# Design review: a nanobody against ThiS

Target, the bacterial thiamine biosynthesis protein ThiS: MDNRRRIMNITLNGKEKEIAENTSVENLVNELKLKDTPIVAEISGKIIKPENYSSAILEEGNIVELIRFVGGG

Starting nanobody: DVQLVESGGGLVQAGGSLRVSCAASGRDLDDYFIGWFRQAPGKEREFVAAIDWSDGTTYYADSVKGRFTISRDSAKNTVYLQMNSLKPEDTAVYYCAAMKLRPGYTDLGRVFTDYWGQGTQVTVSS

Here is the predicted structure of the unmutated complex.
Amino acid sequence: MDNRRRIMNITLNGKEKEIAENTSVENLVNELKLKDTPIVAEISGKIIKPENYSSAILEEGNIVELIRFVGGG
Amino acid sequence: DVQLVESGGGLVQAGGSLRVSCAASGRDLDDYFIGWFRQAPGKEREFVAAIDWSDGTTYYADSVKGRFTISRDSAKNTVYLQMNSLKPEDTAVYYCAAMKLRPGYTDLGRVFTDYWGQGTQVTVSS
């Protein structure tokens, strides 16, 4: 049992989401990676560089956008 | 408005290298990701690589990571795609694209392409 684990709330792509303490941007990106396309991560208006995804730890109340490139038009 | 002109496509043997270029003209390029999609006959257009013009951050499709390098020359407003270790599967028309986030969350999880080049053919022979 991890009796120190906390649940935090963020907004992910416009929806409330509960996440565990110490969840990284990399963890969220991996949940959405569906195909051979990278994900752009933005936290509270700032784009996070891909090399920093694993070290970027989410905090309570973060507004997170995970965005993919599409060939529409 | 942004105009995009590709060049550098051609025929190359498998294992070879080719560099394609995209000359961008227009104002406010800092608002854009500029990059490349490709389309092989009978297939949907797929993302290849992009660079965030504002800070130089690069993004790659998994299928090209380690083989392709996107870069830019800010003074010339030009984006380059260096393609190494080419495979027949890389054969496609390569389109330069200027893309940006729309204000708000009007299309969650997407970056829209506002402008396209005319495309340049890359053919990799076996």

The site combines a hydrophobic patch of ThiS (Pro38, Val40, Pro50) with its C-terminal stretch from Ile67 onward. Binder Phe33, Phe47, Ala50, Tyr59, Met99 and Val111 surround target Phe69. The CDR3 backbone hydrogen-bonds to target Arg68, while framework Phe37 and Trp116 meet the tail beyond it.

Numbering runs sequentially along each chain. Every structure and binding outcome here is computed, with nothing measured in the laboratory.

## 1. F33I/L101N/Y105F

F33I/L101N/Y105F is predicted to diminish binding sharply. In the starting nanobody, CDR1 Phe33 rests on target Val40 and Phe69, CDR3 Leu101 covers target Ile67, and Tyr105 makes no stable contact. The mutant has no reliable pose. A smaller side chain at 33 and a polar one at 101 may remove hydrophobic cover, but their effects cannot be separated.

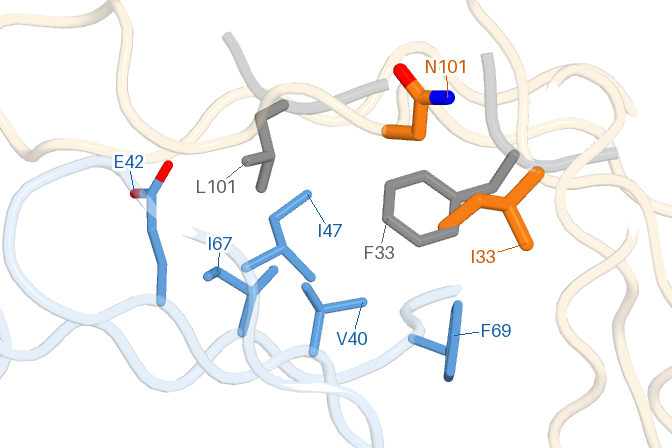
F33I and L101N near target Val40, Ile67 and Phe69, with old side chains gray, new ones orange and target residues blue. Throughout, dashed lines are the polar contacts of just the one model drawn; only those that persist from model to model count as bonds in the text.

## 2. L101Y/L108D/G109D

With L101Y/L108D/G109D, all in CDR3, computed binding goes down. Tyr101 keeps target Ile67 and reaches Glu65. Both new aspartates only graze target Arg68, forming no salt bridge, and Gly109's backbone hydrogen bond to it disappears. The added charges may give up water without gaining a partner.

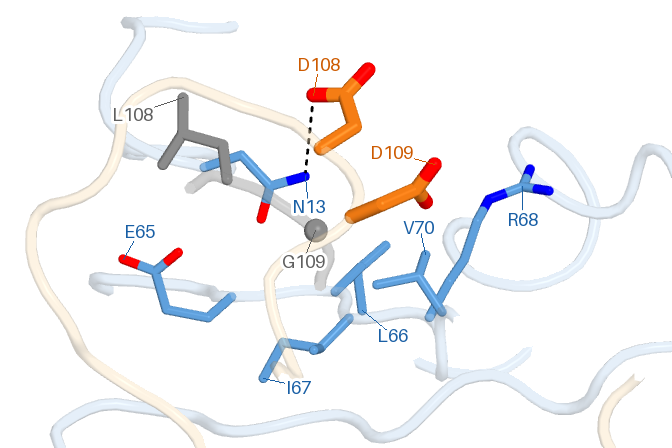
G109D and L108D beside target Glu65, Ile67 and Arg68.

## 3. L101V/G109D

L101V/G109D gives a predicted loss. Val101 still meets target Ile67, and binder Tyr59 shifts from target Pro38 to Ile39. Asp109 again trades the backbone bond for a glancing contact with target Arg68. Its presence in both losses suggests that aspartate suits 109 poorly, though it is never tested alone.

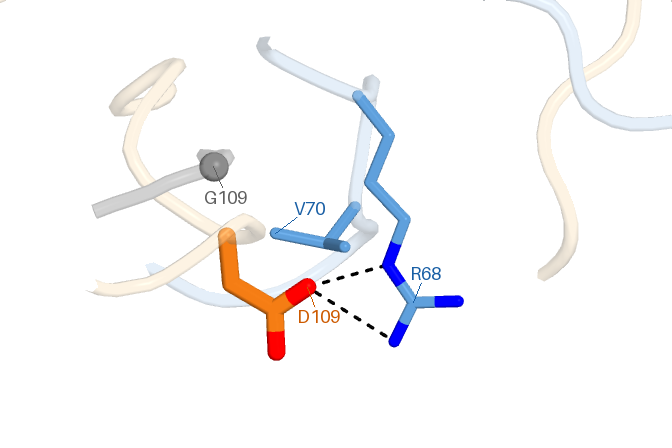
G109D near target Arg68 and Val70, with the old binder overlaid on the new pose.

## 4. D55S/Y59F/R110Q/V111F

D55S/Y59F/R110Q/V111F leaves predicted binding about level. Gln110 hydrogen-bonds to target Arg68, the larger Phe111 reaches target Val40, and Phe59 exchanges target Pro38 for Ile39. Ser55 makes no stable contact, and the binder loses peripheral packing, including against target Asp36 and Gly71. These changes may cancel, and none is kept.

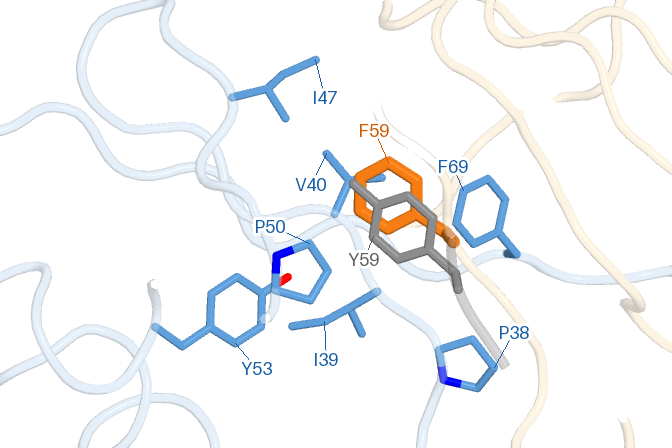
Y59F among target Ile39, Val40, Pro50 and Phe69.

## 5. L108D/R110E/V111I

Computed binding holds steady with L108D/R110E/V111I. Arg110 lay against target Val70; Glu110 keeps that contact and adds a salt bridge to target Arg68. Asp108 gains a backbone hydrogen bond with that arginine, and Ile111 gains one with Val70. The contacts do not explain why this brings no benefit.

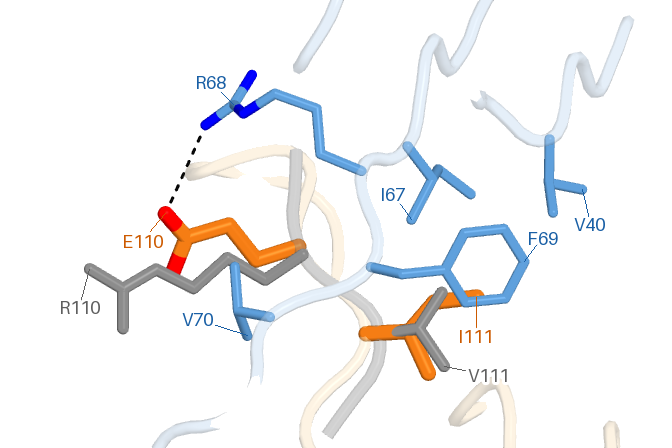
V111I and R110E along target Ile67, Arg68, Phe69 and Val70.

## 6. F33S/D55E/T58Y/Y59M

F33S/D55E/T58Y/Y59M brings a large predicted loss, with no dependable pose. Binder Asp55 and Thr58 only skimmed the target, whereas Phe33 and Tyr59 both pressed against target Val40 and Phe69. Removing both rings, especially for a small polar serine at 33, plausibly uncovers that patch.

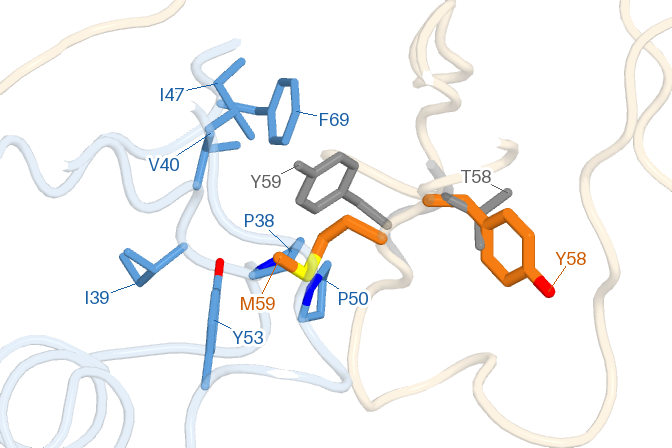
Y59M and T58Y near target Val40, Pro50 and Phe69, overlaid on the earlier design's pose.

## 7. T58Q/Y59M/V111A

T58Q/Y59M/V111A makes little difference to predicted binding. Met59 retains tyrosine's partners, and Gln58 stays marginal. Ala111 loses target Ile67 but keeps Phe69, bonding through its backbone to Arg68 and now Val70. Methionine thus seems acceptable at 59, which points suspicion for the previous loss toward the other substitutions, particularly F33S.

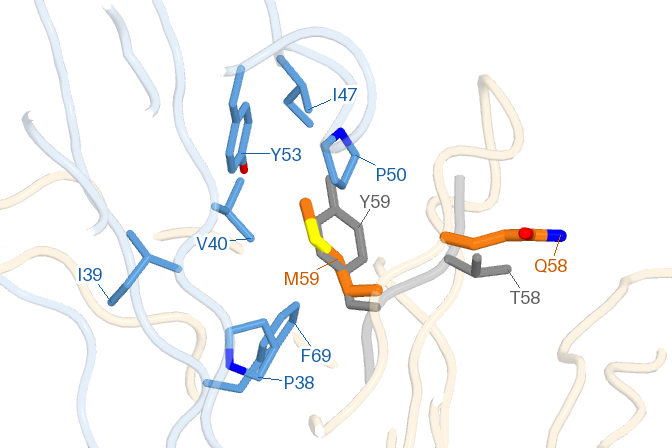
Y59M and T58Q beside target Pro38, Val40, Pro50 and Phe69.

## 8. A50K/Y59V

Computed binding falls steeply with A50K/Y59V, and the mutant cannot be placed reliably. Both original CDR2 residues touched target Phe69. Lysine may force a long, charged chain into a space suited to a methyl group, while valine may be too short to span the patch that tyrosine covered.

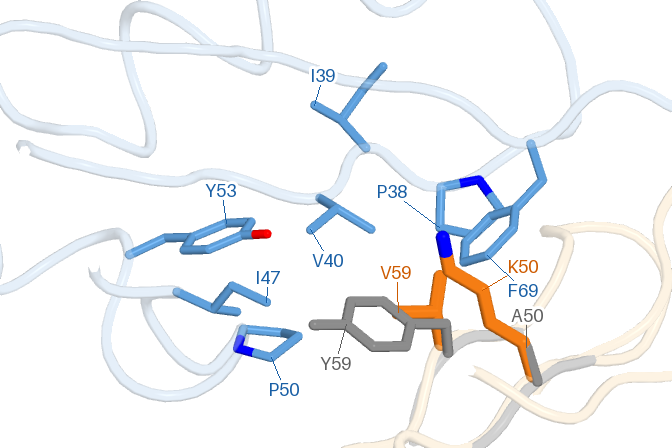
Y59V and A50K near target Pro38, Val40 and Phe69, overlaid on the earlier design's pose.

## 9. T57S/L101W/G109I/V111I

T57S/L101W/G109I/V111I is predicted to diminish binding greatly. Binder Thr57 lay against target Lys49 and Pro50, and the CDR3 residues lined target Ile67 through Phe69. Enlarging 101, 109 and 111 together may crowd that stretch, but without a trustworthy pose the cause stays open. The starting nanobody remains the best design so far.

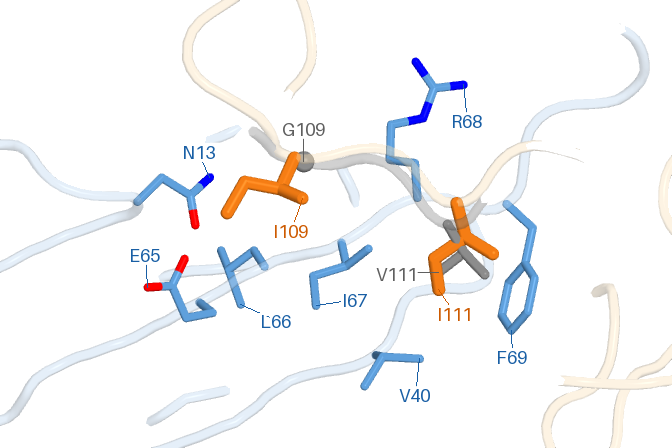
V111I and G109I near target Ile67, Arg68 and Phe69.

## 10. L101M/Y105A/L108N/G109M

L101M/Y105A/L108N/G109M is predicted to boost binding and becomes the best design so far. Met109 gives up glycine's backbone bond to target Arg68 but joins Met101 against target Ile67. Binder Val111 leaves Ile67 and adds a backbone bond to target Val70, while Ala105 and Asn108 remain peripheral. Hydrophobic cover from 109 is a plausible contributor, though the gain belongs to the whole set.

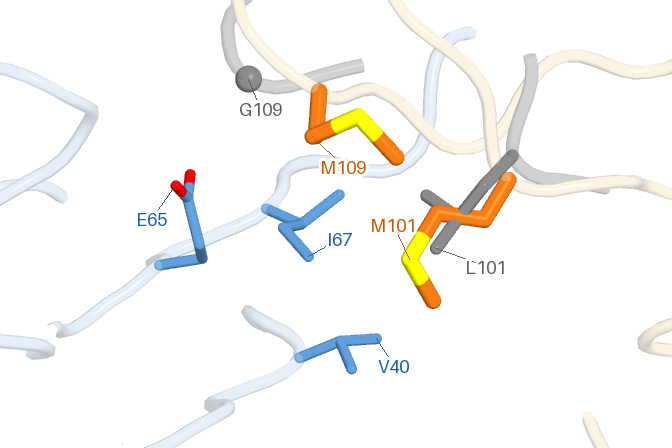
G109M and L101M near target Val40, Glu65 and Ile67, with the old binder overlaid on the new pose.

## 11. A50G/R110I

A50G/R110I produces a large predicted loss and no reliable pose. Glycine removes the methyl group that touched target Phe69. Arg110 rested on target Val70 close to the like-charged Arg68, so isoleucine should ease repulsion. Any relief is apparently outweighed, perhaps by a cavity at 50 or awkward branching at 110.

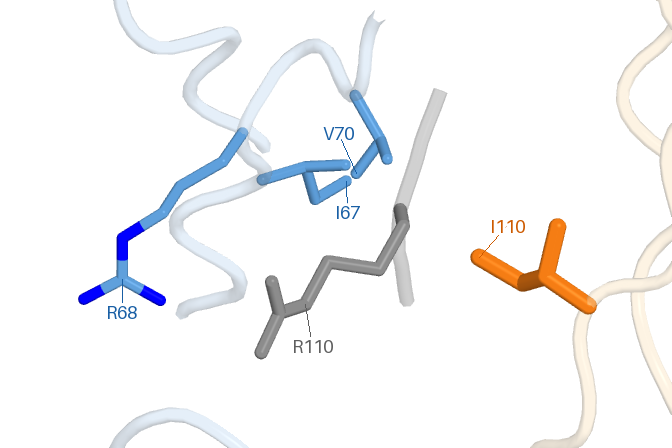
R110I beside target Ile67, Arg68 and Val70, overlaid on the earlier design's pose.

## 12. T57Y/T58S/Y59V

With T57Y/T58S/Y59V, computed binding drops sharply and the pose is unresolved. Binder Thr57 contacted target Lys49, Thr58 brushed target Pro50, and Tyr59 spanned the hydrophobic patch. This second large loss involving Val59 suggests that the position needs more reach, although bulky Tyr57 could also interfere.

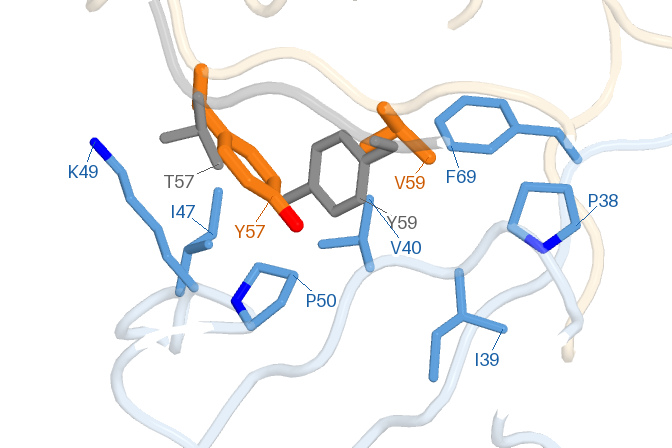
Y59V and T57Y near target Val40, Lys49, Pro50 and Phe69.

## 13. Y59F/M109I

Y59F/M109I yields a predicted gain, and both substitutions carry forward. Phe59 keeps target Pro38, Val40, Pro50 and Phe69, so the hydroxyl appears dispensable. Ile109 retains target Ile67 and adds Glu65. Phe59 appeared earlier in a neutral mutant and Ile109 in a large loss, so their value probably depends on the accompanying residues.

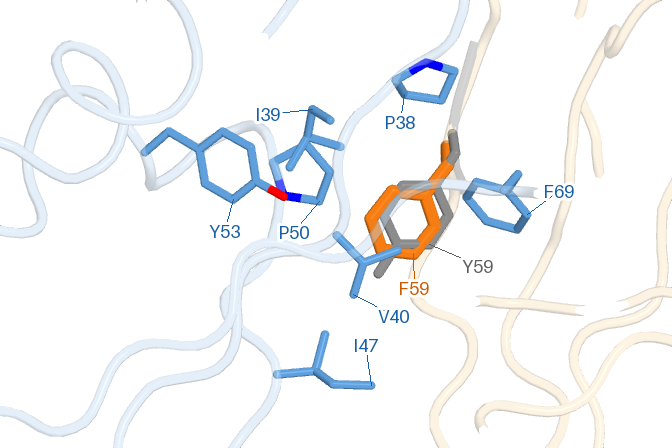
Y59F among target Pro38, Val40, Pro50 and Phe69.

## 14. F33L/F59Y/V111L/F112P

F33L/F59Y/V111L/F112P is predicted to diminish binding severely, leaving no credible pose. Tyr59 was tolerated before, so it is unlikely to be the sole cause. Leu33 removes a ring from beside target Phe69. Pro112 replaces a ring that met target Val70, and may distort the backbone at 111 that pairs with target Arg68 and Val70.

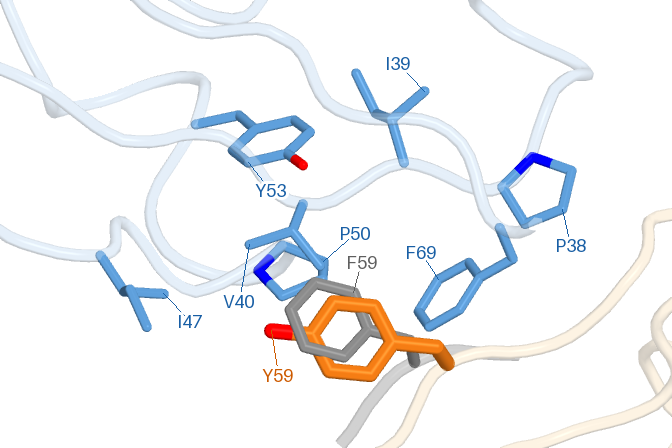
F59Y beside target Pro38, Val40, Pro50 and Phe69.

## 15. D30S/T57V/N108E

Computed binding goes up with D30S/T57V/N108E, making it the best design so far. Valine replaces threonine's hydroxyl with a methyl group, keeping target Lys49 and adding Ile47. Binder Phe33, Phe59 and Met101 now reach that isoleucine too. Neither Ser30 nor Glu108 makes a stable contact, so the enlarged hydrophobic cluster is the likeliest explanation, though T57V is not isolated.

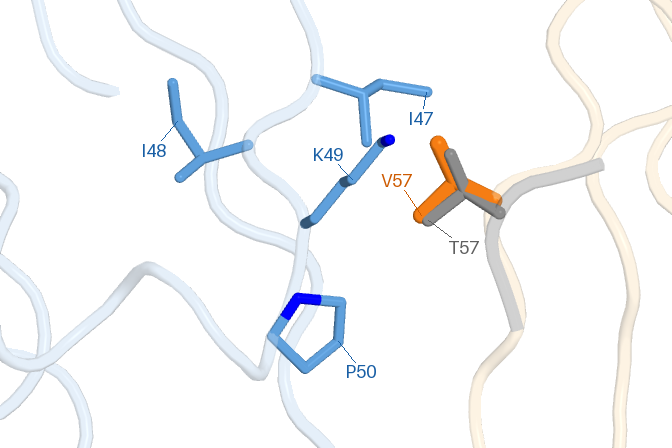
T57V near target Ile47, Lys49 and Pro50.

## 16. M101R/F112E

M101R/F112E gives a large predicted loss. Arg101 keeps target Ile67 and forms a salt bridge with Glu42, but leaves Ile47. Glu112 still touches target Val70, and binder Glu108 pairs with target Arg68. Placing charges against hydrophobic side chains may cost more than the new salt bridges return.

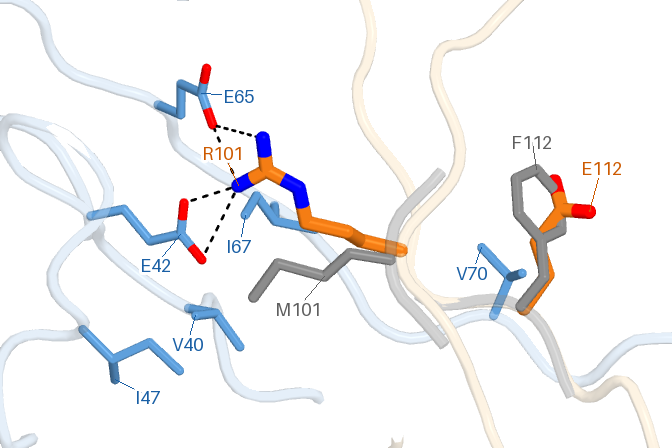
M101R and F112E near target Glu42, Ile47, Ile67 and Val70.

## The final design and the target's preferences

Mutant 15 is the best overall, with a large predicted gain over the start. It carries D30S/T57V/Y59F/L101M/Y105A/L108E/G109I.

Final nanobody: DVQLVESGGGLVQAGGSLRVSCAASGRDLSDYFIGWFRQAPGKEREFVAAIDWSDGVTFYADSVKGRFTISRDSAKNTVYLQMNSLKPEDTAVYYCAAMKMRPGATDEIRVFTDYWGQGTQVTVSS

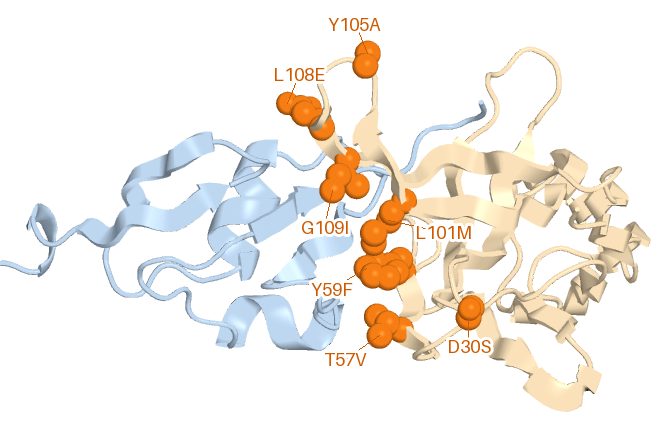
The final complex, with the target pale blue, the binder pale orange and side chains that differ from the start as orange spheres.

The predictions favor a hydrophobic enclosure around target Phe69, built from binder Phe33, Phe47, Ala50, Met99 and an aromatic ring at 59, where methionine is also tolerated. They favor extending it over target Ile47 and Ile67 with moderately sized nonpolar side chains: Val57, Met101 and Ile109. The backbone at binder 111 should stay paired with target Arg68 and Val70, although its side chain can vary, with binder Phe37 and Phe112 covering Val70.

The predictions disfavor mutants that replace Phe33 or Ala50, shorten 59 to valine, put aspartate at 109, place polar or very bulky residues at 101, or exchange Phe112 for proline or glutamate. Each warning comes from combined substitutions. Mutants designed here with new salt bridges to target Arg68 or Glu42 show no predicted gain, whereas every gain accompanies new packing by a nonpolar side chain.